# A helical minibinder on the strands of ribosomal protein bL21

The binder covers a patch of strands and adjoining loop on large ribosomal subunit protein bL21 from Phytoplasma australiense. The surface mixes hydrophobic side chains with arginines and glutamines. Nothing here is measured: structures and binding outcomes alike come from computation.

Target sequence: MFAIIRTGGKQLRVSEGQEIFVEKLPINPEQNYEFKEVLAVYGEKSILGQPYVEGAKVQAQVIKNDRAKKIIVFKYKRRKKYRCKQGHRQAYTKLLITKIIA

Starting binder, 87 residues: GEEERRKYTEEELKIMMENFIFMLEYAVEEGIITKEEYEKIRDLFEKNYGKILKNEEYNEIYKGLKDGKMTLTEALRAFIEFVKKYQ

Computed backbone of the complex, before any changes:
Amino acid sequence: MFAIIRTGGKQLRVSEGQEIFVEKLPINPEQNYEFKEVLAVYGEKSILGQPYVEGAKVQAQVIKNDRAKKIIVFKYKRRKKYRCKQGHRQAYTKLLITKIIA
Amino acid sequence: GEEERRKYTEEELKIMMENFIFMLEYAVEEGIITKEEYEKIRDLFEKNYGKILKNEEYNEIYKGLKDGKMTLTEALRAFIEFVKKYQ
């Protein structure tokens, strides 16, 4: 059984017990989170949303909030004029999918 | 019935279109269709989704899946065959 959820403007396939990465959510580690925008549930009985499956929820536990590995800065010592590219690291939330409720 | 005039906003229709395209991607992953078939059906659906999503045949397939009368694979094949009628 798996579900399709919409989060951060994107669709994501999720199954119970799966770890997923999403755009950072304003929640603390070890807290529960609930996705309410469920587009479909596929399993013994499949339900397709129009556009959402009413009453469906995907529960998850926040594992951590973090940032993607930072890259970049090339530098050349002789060229003092450096072109420091502001390192940017996409913030993400890692979650464990605990239950798909449909 | 005639009292159930479903009116989807443009946003809702777009979300439903994206969900259908995700189903097509799943069908490729499961080997139900080829990548070439995926691209053709995707293009047909994107051009016609306003008509397809309102069509009674689409709704019958949806009901069959929801009621457990079809497996997911059967419903995916039925959706694809229906969309091909818009060629």

Initially, the binder's first helix runs past target F2, I4, R6, Q11, R13, L39 and loop residue P51. Its third helix meets target S46, L48 and Q50, and its fourth reaches target Y42. All edits are to the binder, and each round is compared with the best design so far.

## 1. Y8->L/E29->R

Binder loop residue Y8 rests on target Q50, and first-helix E29 forms a salt bridge with target R13. Predicted binding is essentially unchanged, and neither edit is kept. L8 has no steady contact, R29 only grazes the arginine, and binder N19 loses its hydrogen bond to the target L39 backbone. These interactions seem dispensable here.

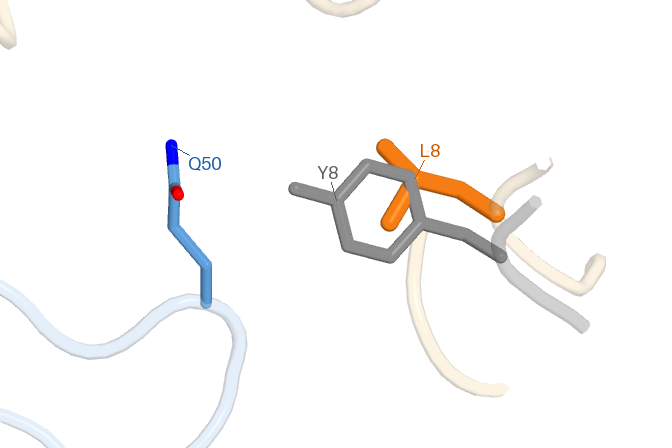
Y8->L beside target Q50, with the old side chain gray, the new one orange and target residues blue. Each close-up shows one of several predicted models, with close polar atoms joined by dashes; the text counts only contacts that most of the models share.

## 2. E29->Q/K66->L

E29 pairs with target R13, while third-helix K66 skims target K45 and S46. The predicted effect is negative, and the pair is dropped. The binder's placement becomes uncertain, leaving no contacts to interpret. Since arginine was tolerated at 29, losing that salt bridge is an unconvincing explanation by itself.

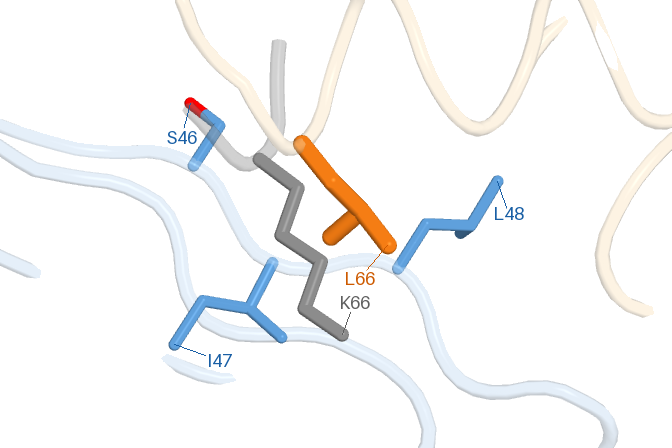
K66->L with target S46, I47 and L48.

## 3. I15->V/Y26->D

In the first helix, I15 lies against target R6 and P51, and Y26 against target F2 and R13. Predicted binding holds level, so the starting design stays. Valine keeps both contacts, and D26 forms a salt bridge with target R13, perhaps offsetting the lost aromatic packing.

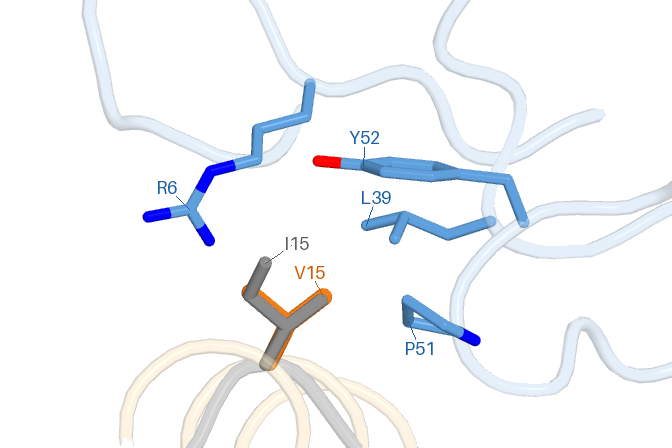
I15->V among target R6, L39, P51 and Y52.

## 4. E18->D/Y26->I

First-helix E18 makes a salt bridge with target R6, and Y26 spans target F2 and R13. Predicted binding is stronger, and both edits are carried forward. D18 merely brushes target Q11, while I26 touches target R13. Binder Y8 gains a hydrogen bond to target Q50, binder F22 reaches target L12, and binder E30 pairs with target R13. The smaller side chains may let the helix settle better, though their contributions cannot be separated.

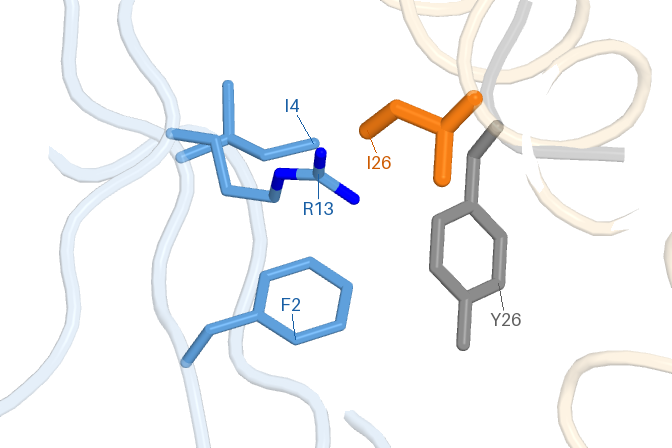
Y26->I with target F2, I4 and R13.

## 5. M16->E/I26->E

First-helix M16 covers target Q50 and P51, and I26 leans on target R13. The predicted effect is strongly negative, with no reliable pose, and both edits are discarded. An acid was tolerated at 26 earlier, so suspicion falls more on burying a charge against the target's proline.

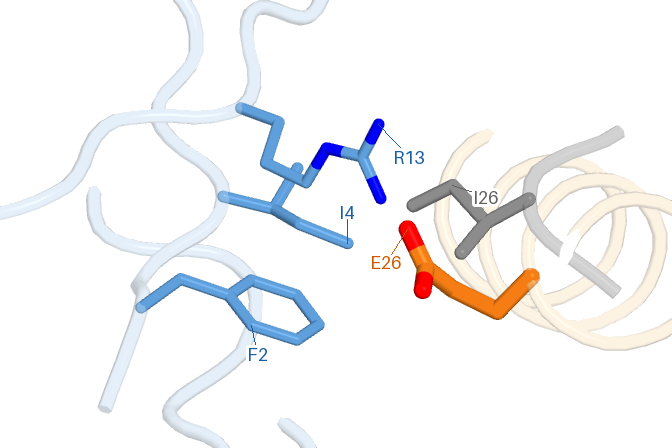
I26->E near target F2, I4 and R13, with the variant laid onto the earlier design's pose.

## 6. N19->L/M23->W

In the first helix, N19 touches target L39 and hydrogen-bonds to its backbone, while M23 contacts target I4 and L48. Predicted binding hardly moves, and neither edit is adopted. L19 meets target I4 and L39, and W23 keeps only target L48. Binder E29 loses target R13, and binder F79 loses target L48. New hydrophobic packing may balance the losses.

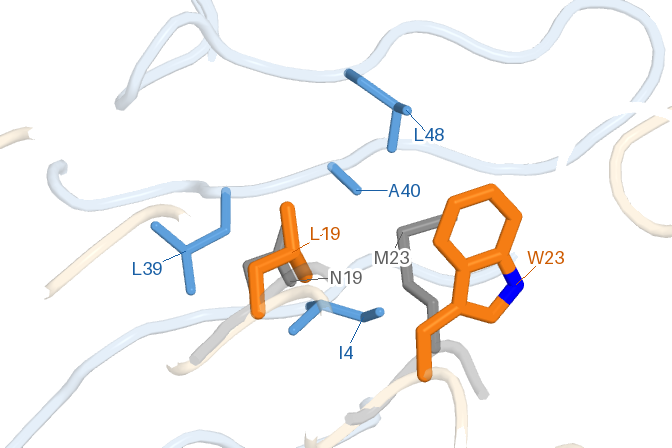
N19->L/M23->W with target I4, L39, A40 and L48.

## 7. E30->Q/F79->N

First-helix E30 pairs with target R13, and fourth-helix F79 sits against target L48. Predicted binding is much weaker, and the pair is rejected. No dependable pose emerges. Removing either a complementary charge or a hydrophobic ring could be responsible.

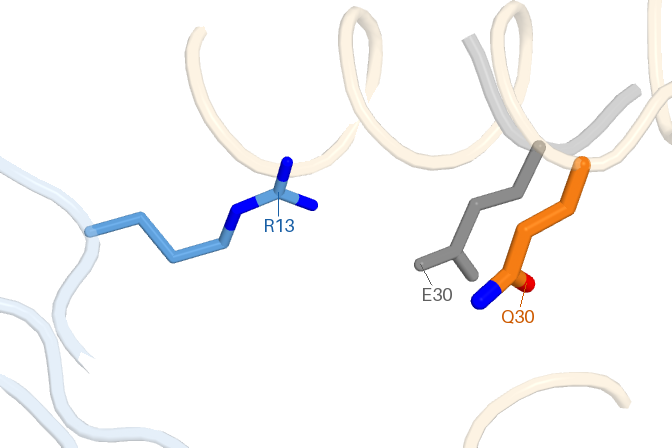
E30->Q beside target R13.

## 8. E29->Q/L65->R

E29 bridges to target R13, and third-helix L65 rests on target S46. The predicted effect is sharply negative, so neither is retained. The binder cannot be placed with confidence. A long, charged arginine may fit poorly where leucine lay, but E29->Q has now accompanied two setbacks and cannot be cleared.

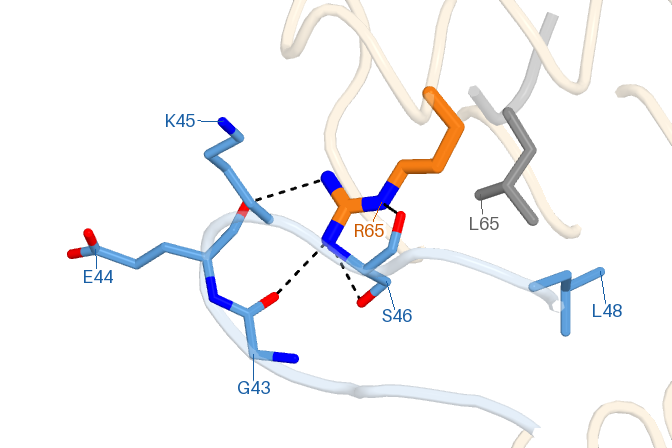
L65->R with target G43, E44, K45, S46 and L48.

## 9. K66->N/Y86->F

Neither K66 nor fourth-helix Y86 has a steady target contact. The predicted effect is positive, and both edits join the best design so far. N66 lies against target I47 and L48 and hydrogen-bonds to the L48 backbone, while F86 stays out of contact. A short amide suits an exposed strand edge, making N66 the likelier, though unproven, source of the gain.

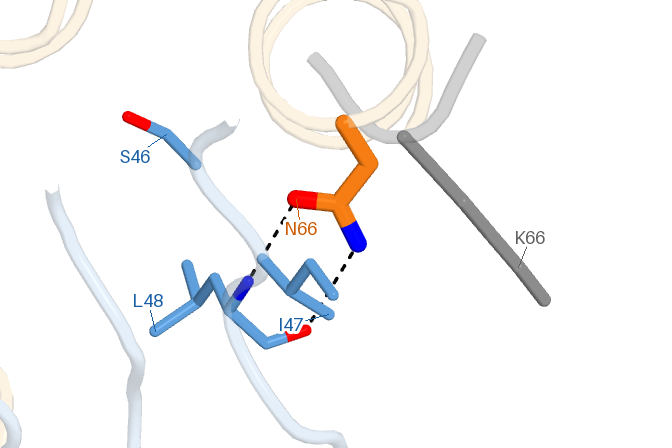
K66->N alongside target S46, I47 and L48.

## 10. D18->E/F22->L

D18 grazes target Q11, while first-helix F22 spreads over target I4, Q11, L12 and R13. Predicted binding is far weaker, and the edits are dropped. E18 forms a salt bridge with target R6 and a hydrogen bond to target Q11, and binder I26 reaches target F2. L22, however, keeps only target I4, suggesting that leucine cannot replace the ring's broad coverage.

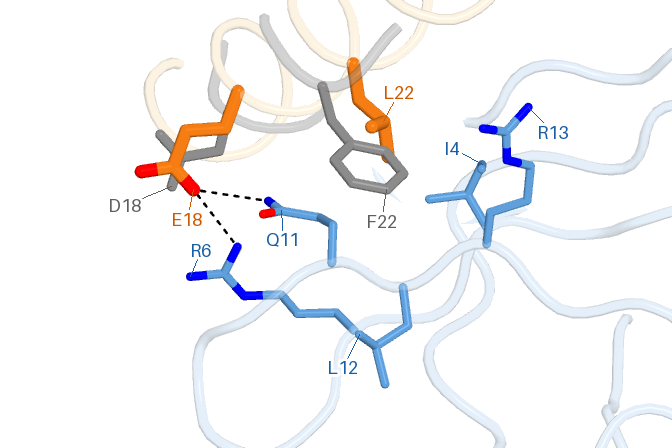
F22->L/D18->E with target I4, R6, Q11, L12 and R13.

## 11. D18->R/I26->L

D18 lightly touches target Q11, as I26 does target I4 and R13. Predicted binding weakens, and neither edit stays. R18 meets target Q11, and L26 shifts to target F2 and Y42. Amid several contact changes, binder E11 pairs with target R6, while binder Y62 loses its hydrogen bond to the target L48 backbone. The binder may be sliding into a poorer fit.

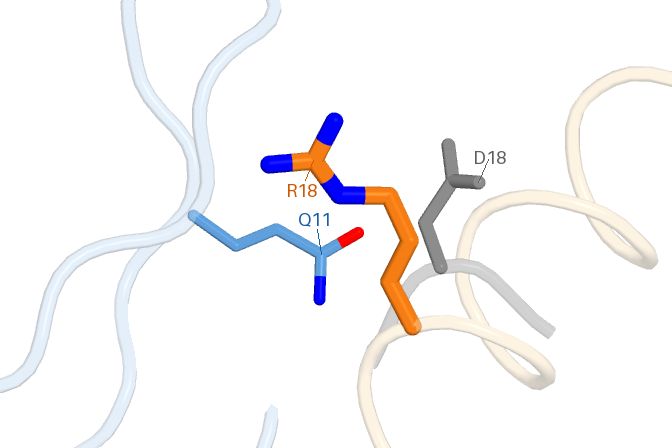
D18->R beside target Q11.

## 12. N19->D/F22->L

N19 contacts target L39, and F22 covers target I4, Q11, L12 and R13. The predicted effect is negative, so the pair is set aside. D19 hydrogen-bonds to target Q11, and L22 again retains only target I4. Binder Y62 also loses its bond to the target backbone, although other contacts appear. The repeated loss of coverage points toward the missing ring.

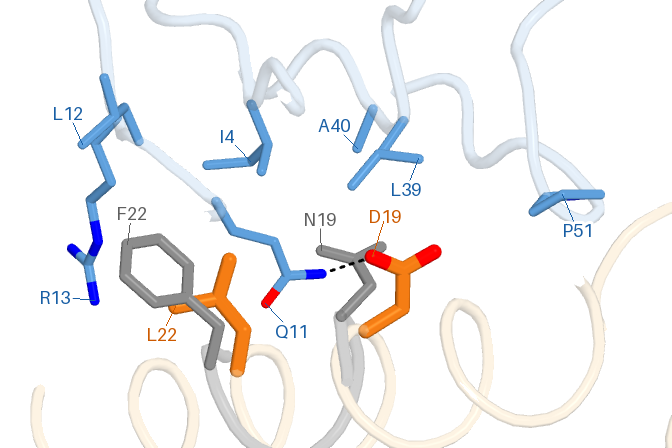
F22->L/N19->D with target I4, Q11, L12, R13, L39, A40 and P51.

## 13. Y62->V/I80->V

Third-helix Y62 lies on target L48 and Q50, hydrogen-bonding to Q50 and the L48 backbone. Fourth-helix I80 has no steady contact. Predicted binding strengthens, and both edits are kept. V62 preserves the packing without the hydrogen bonds, V80 remains off the interface, and binder N59 now bonds to target Q50. Binder F22 loses target L12, and binder L65 loses target L48. A smaller side chain may let the helix approach differently, but the contacts do not fully explain the gain.

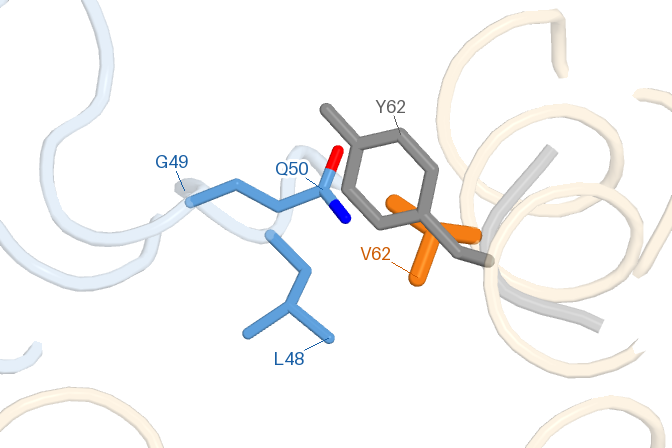
Y62->V with target L48, G49 and Q50.

## 14. Y8->F/I15->E

Y8 rests on target Q50, and I15 on target R6 and P51. The predicted effect is heavily negative, and both are discarded. F8 keeps its contact. E15 retains its neighbors, adding target L39, a salt bridge with target R6 and a backbone hydrogen bond to target Q11, while binder E30 loses target R13. Burying a carboxylate beside leucine and proline may cost more than these bonds repay.

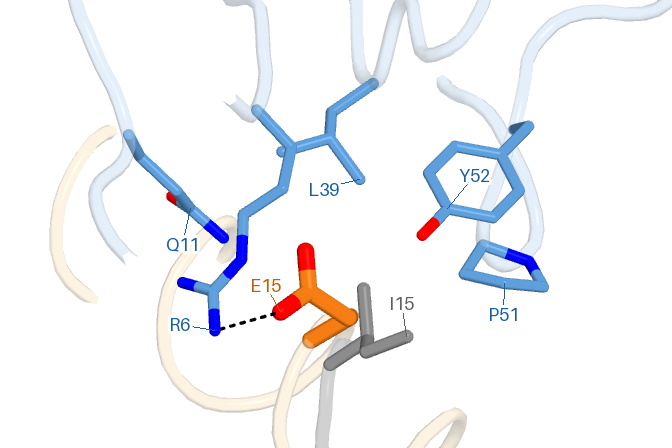
I15->E among target R6, Q11, L39, P51 and Y52.

## 15. R6->E/E11->A

The binder's own R6, in a loop, hydrogen-bonds to the target Q50 backbone, while first-helix E11 has no steady partner. Predicted binding is about the same, and neither edit is adopted. Neither replacement holds a contact, but binder I15 reaches target Y52 and binder D18 pairs with target R6. The loop's bond appears replaceable.

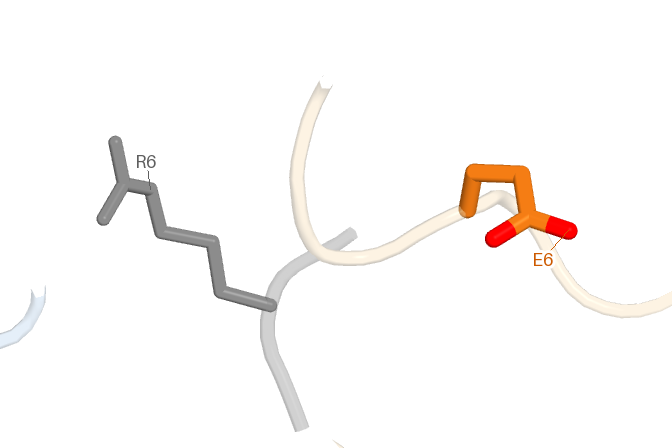
Binder R6->E, with the old binder laid onto the new pose and no target residue close enough to draw.

## 16. M16->L/D18->E

M16 covers target Q50 and P51, and D18 brushes target Q11. Predicted binding comes out much weaker, so both edits are dropped. L16 keeps the same partners, E18 hydrogen-bonds to target Q11, and binder M23 and E29 regain target L48 and R13, respectively. These contacts do not explain the decline; branched leucine may fit less well than flexible methionine.

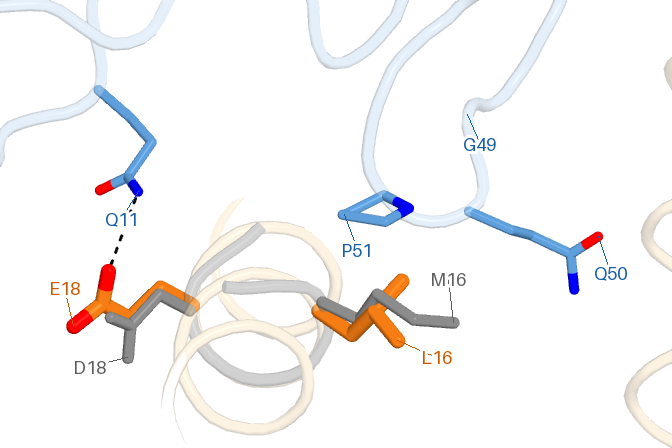
M16->L/D18->E with target Q11, G49, Q50 and P51.

## 17. M16->G/F79->H

M16 lies over target Q50 and P51, and F79 against target L48. The predicted effect is negative, and the pair is not kept. G16 scarcely reaches target P51, and H79 scarcely reaches target L48. Binder I15, D18 and F22 gain contacts, but these probably cannot make up for thinner hydrophobic packing. Glycine may also loosen the helix.

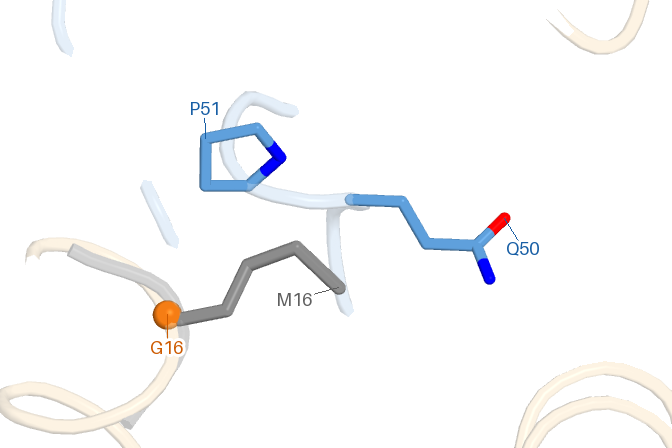
M16->G beside target Q50 and P51.

## 18. Y8->V/E11->D

Y8 touches target Q50, while E11 has no steady partner. Predicted binding is weaker, and neither edit is retained. Neither new residue holds a contact; binder M23 gains target L48, and binder E30 loses target R13. Leucine at 8 gave up the same contact harmlessly in round 1, so the lost salt bridge or the poorer helix propensity of aspartate may matter more.

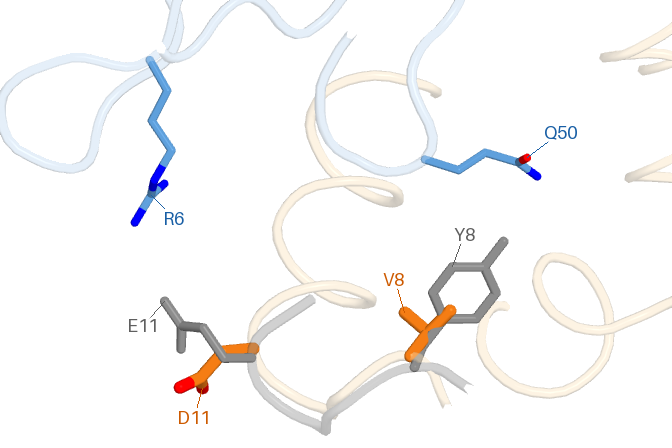
Y8->V/E11->D with target R6 and Q50.

## 19. E12->H/D18->E

First-helix E12 rests on target P51, and D18 skims target Q11. The predicted effect is negative, and both are left behind. H12 keeps the proline contact, E18 hydrogen-bonds to target Q11, and binder E29 pairs with target R13. The contacts offer no explanation, but all three returns to glutamate at 18 accompany weaker predicted binding, hinting that the shorter acid fits better.

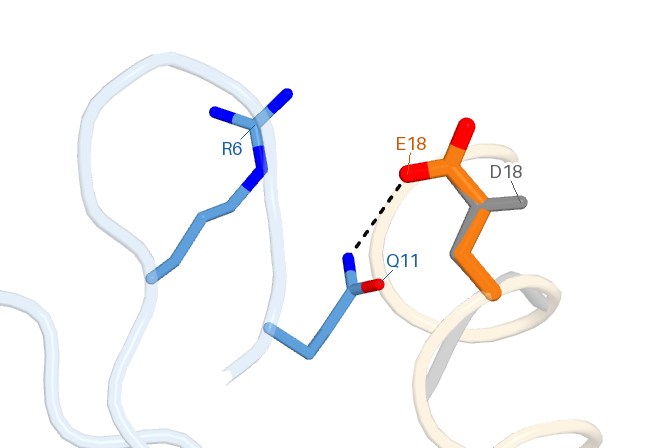
D18->E with target R6 and Q11.

## What this target wants

The best design overall comes from round 13 and carries E18->D/Y26->I/Y62->V/K66->N/I80->V/Y86->F. Its predicted binding is far stronger than that of the starting design, and its modelled interface is confident.

Final binder: GEEERRKYTEEELKIMMDNFIFMLEIAVEEGIITKEEYEKIRDLFEKNYGKILKNEEYNEIVKGLNDGKMTLTEALRAFVEFVKKFQ

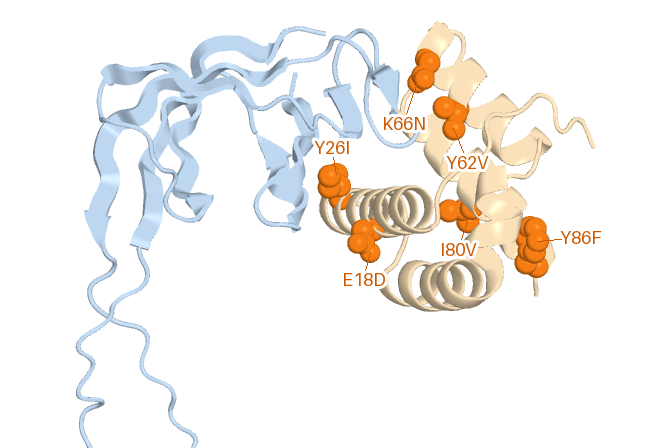
The final complex, with the target pale blue, the binder pale orange and side chains that differ from the start as orange spheres.

Because the edits come in pairs, preferences at single positions remain inferences. Along the first helix, the predictions favor an aromatic ring at binder 22 over target I4, Q11 and R13, methionine at 16 over target Q50 and P51, and a branched hydrophobic residue at 15 against target R6 and P51. They also favor a short aspartate at 18, isoleucine at 26 and an acid at 30 facing target R13. Binder 19, on target L39, accepts asparagine or leucine.

Around target L48, the predictions favor a compact valine at binder 62, an asparagine at 66 that bonds to the strand's backbone, and phenylalanine at 79. Binder N59 bonds to target Q50, while binder L65 and L72 cover target S46 and Y42.

The predictions argue against charges at binder 15, 16 and 65, longer side chains at 18, amides in place of the acids at 29 and 30, and loss of the phenyl ring at 22 or 79. On this surface, extra salt bridges and hydrogen bonds often accompany weaker predicted binding, and well-fitted packing appears to count for more.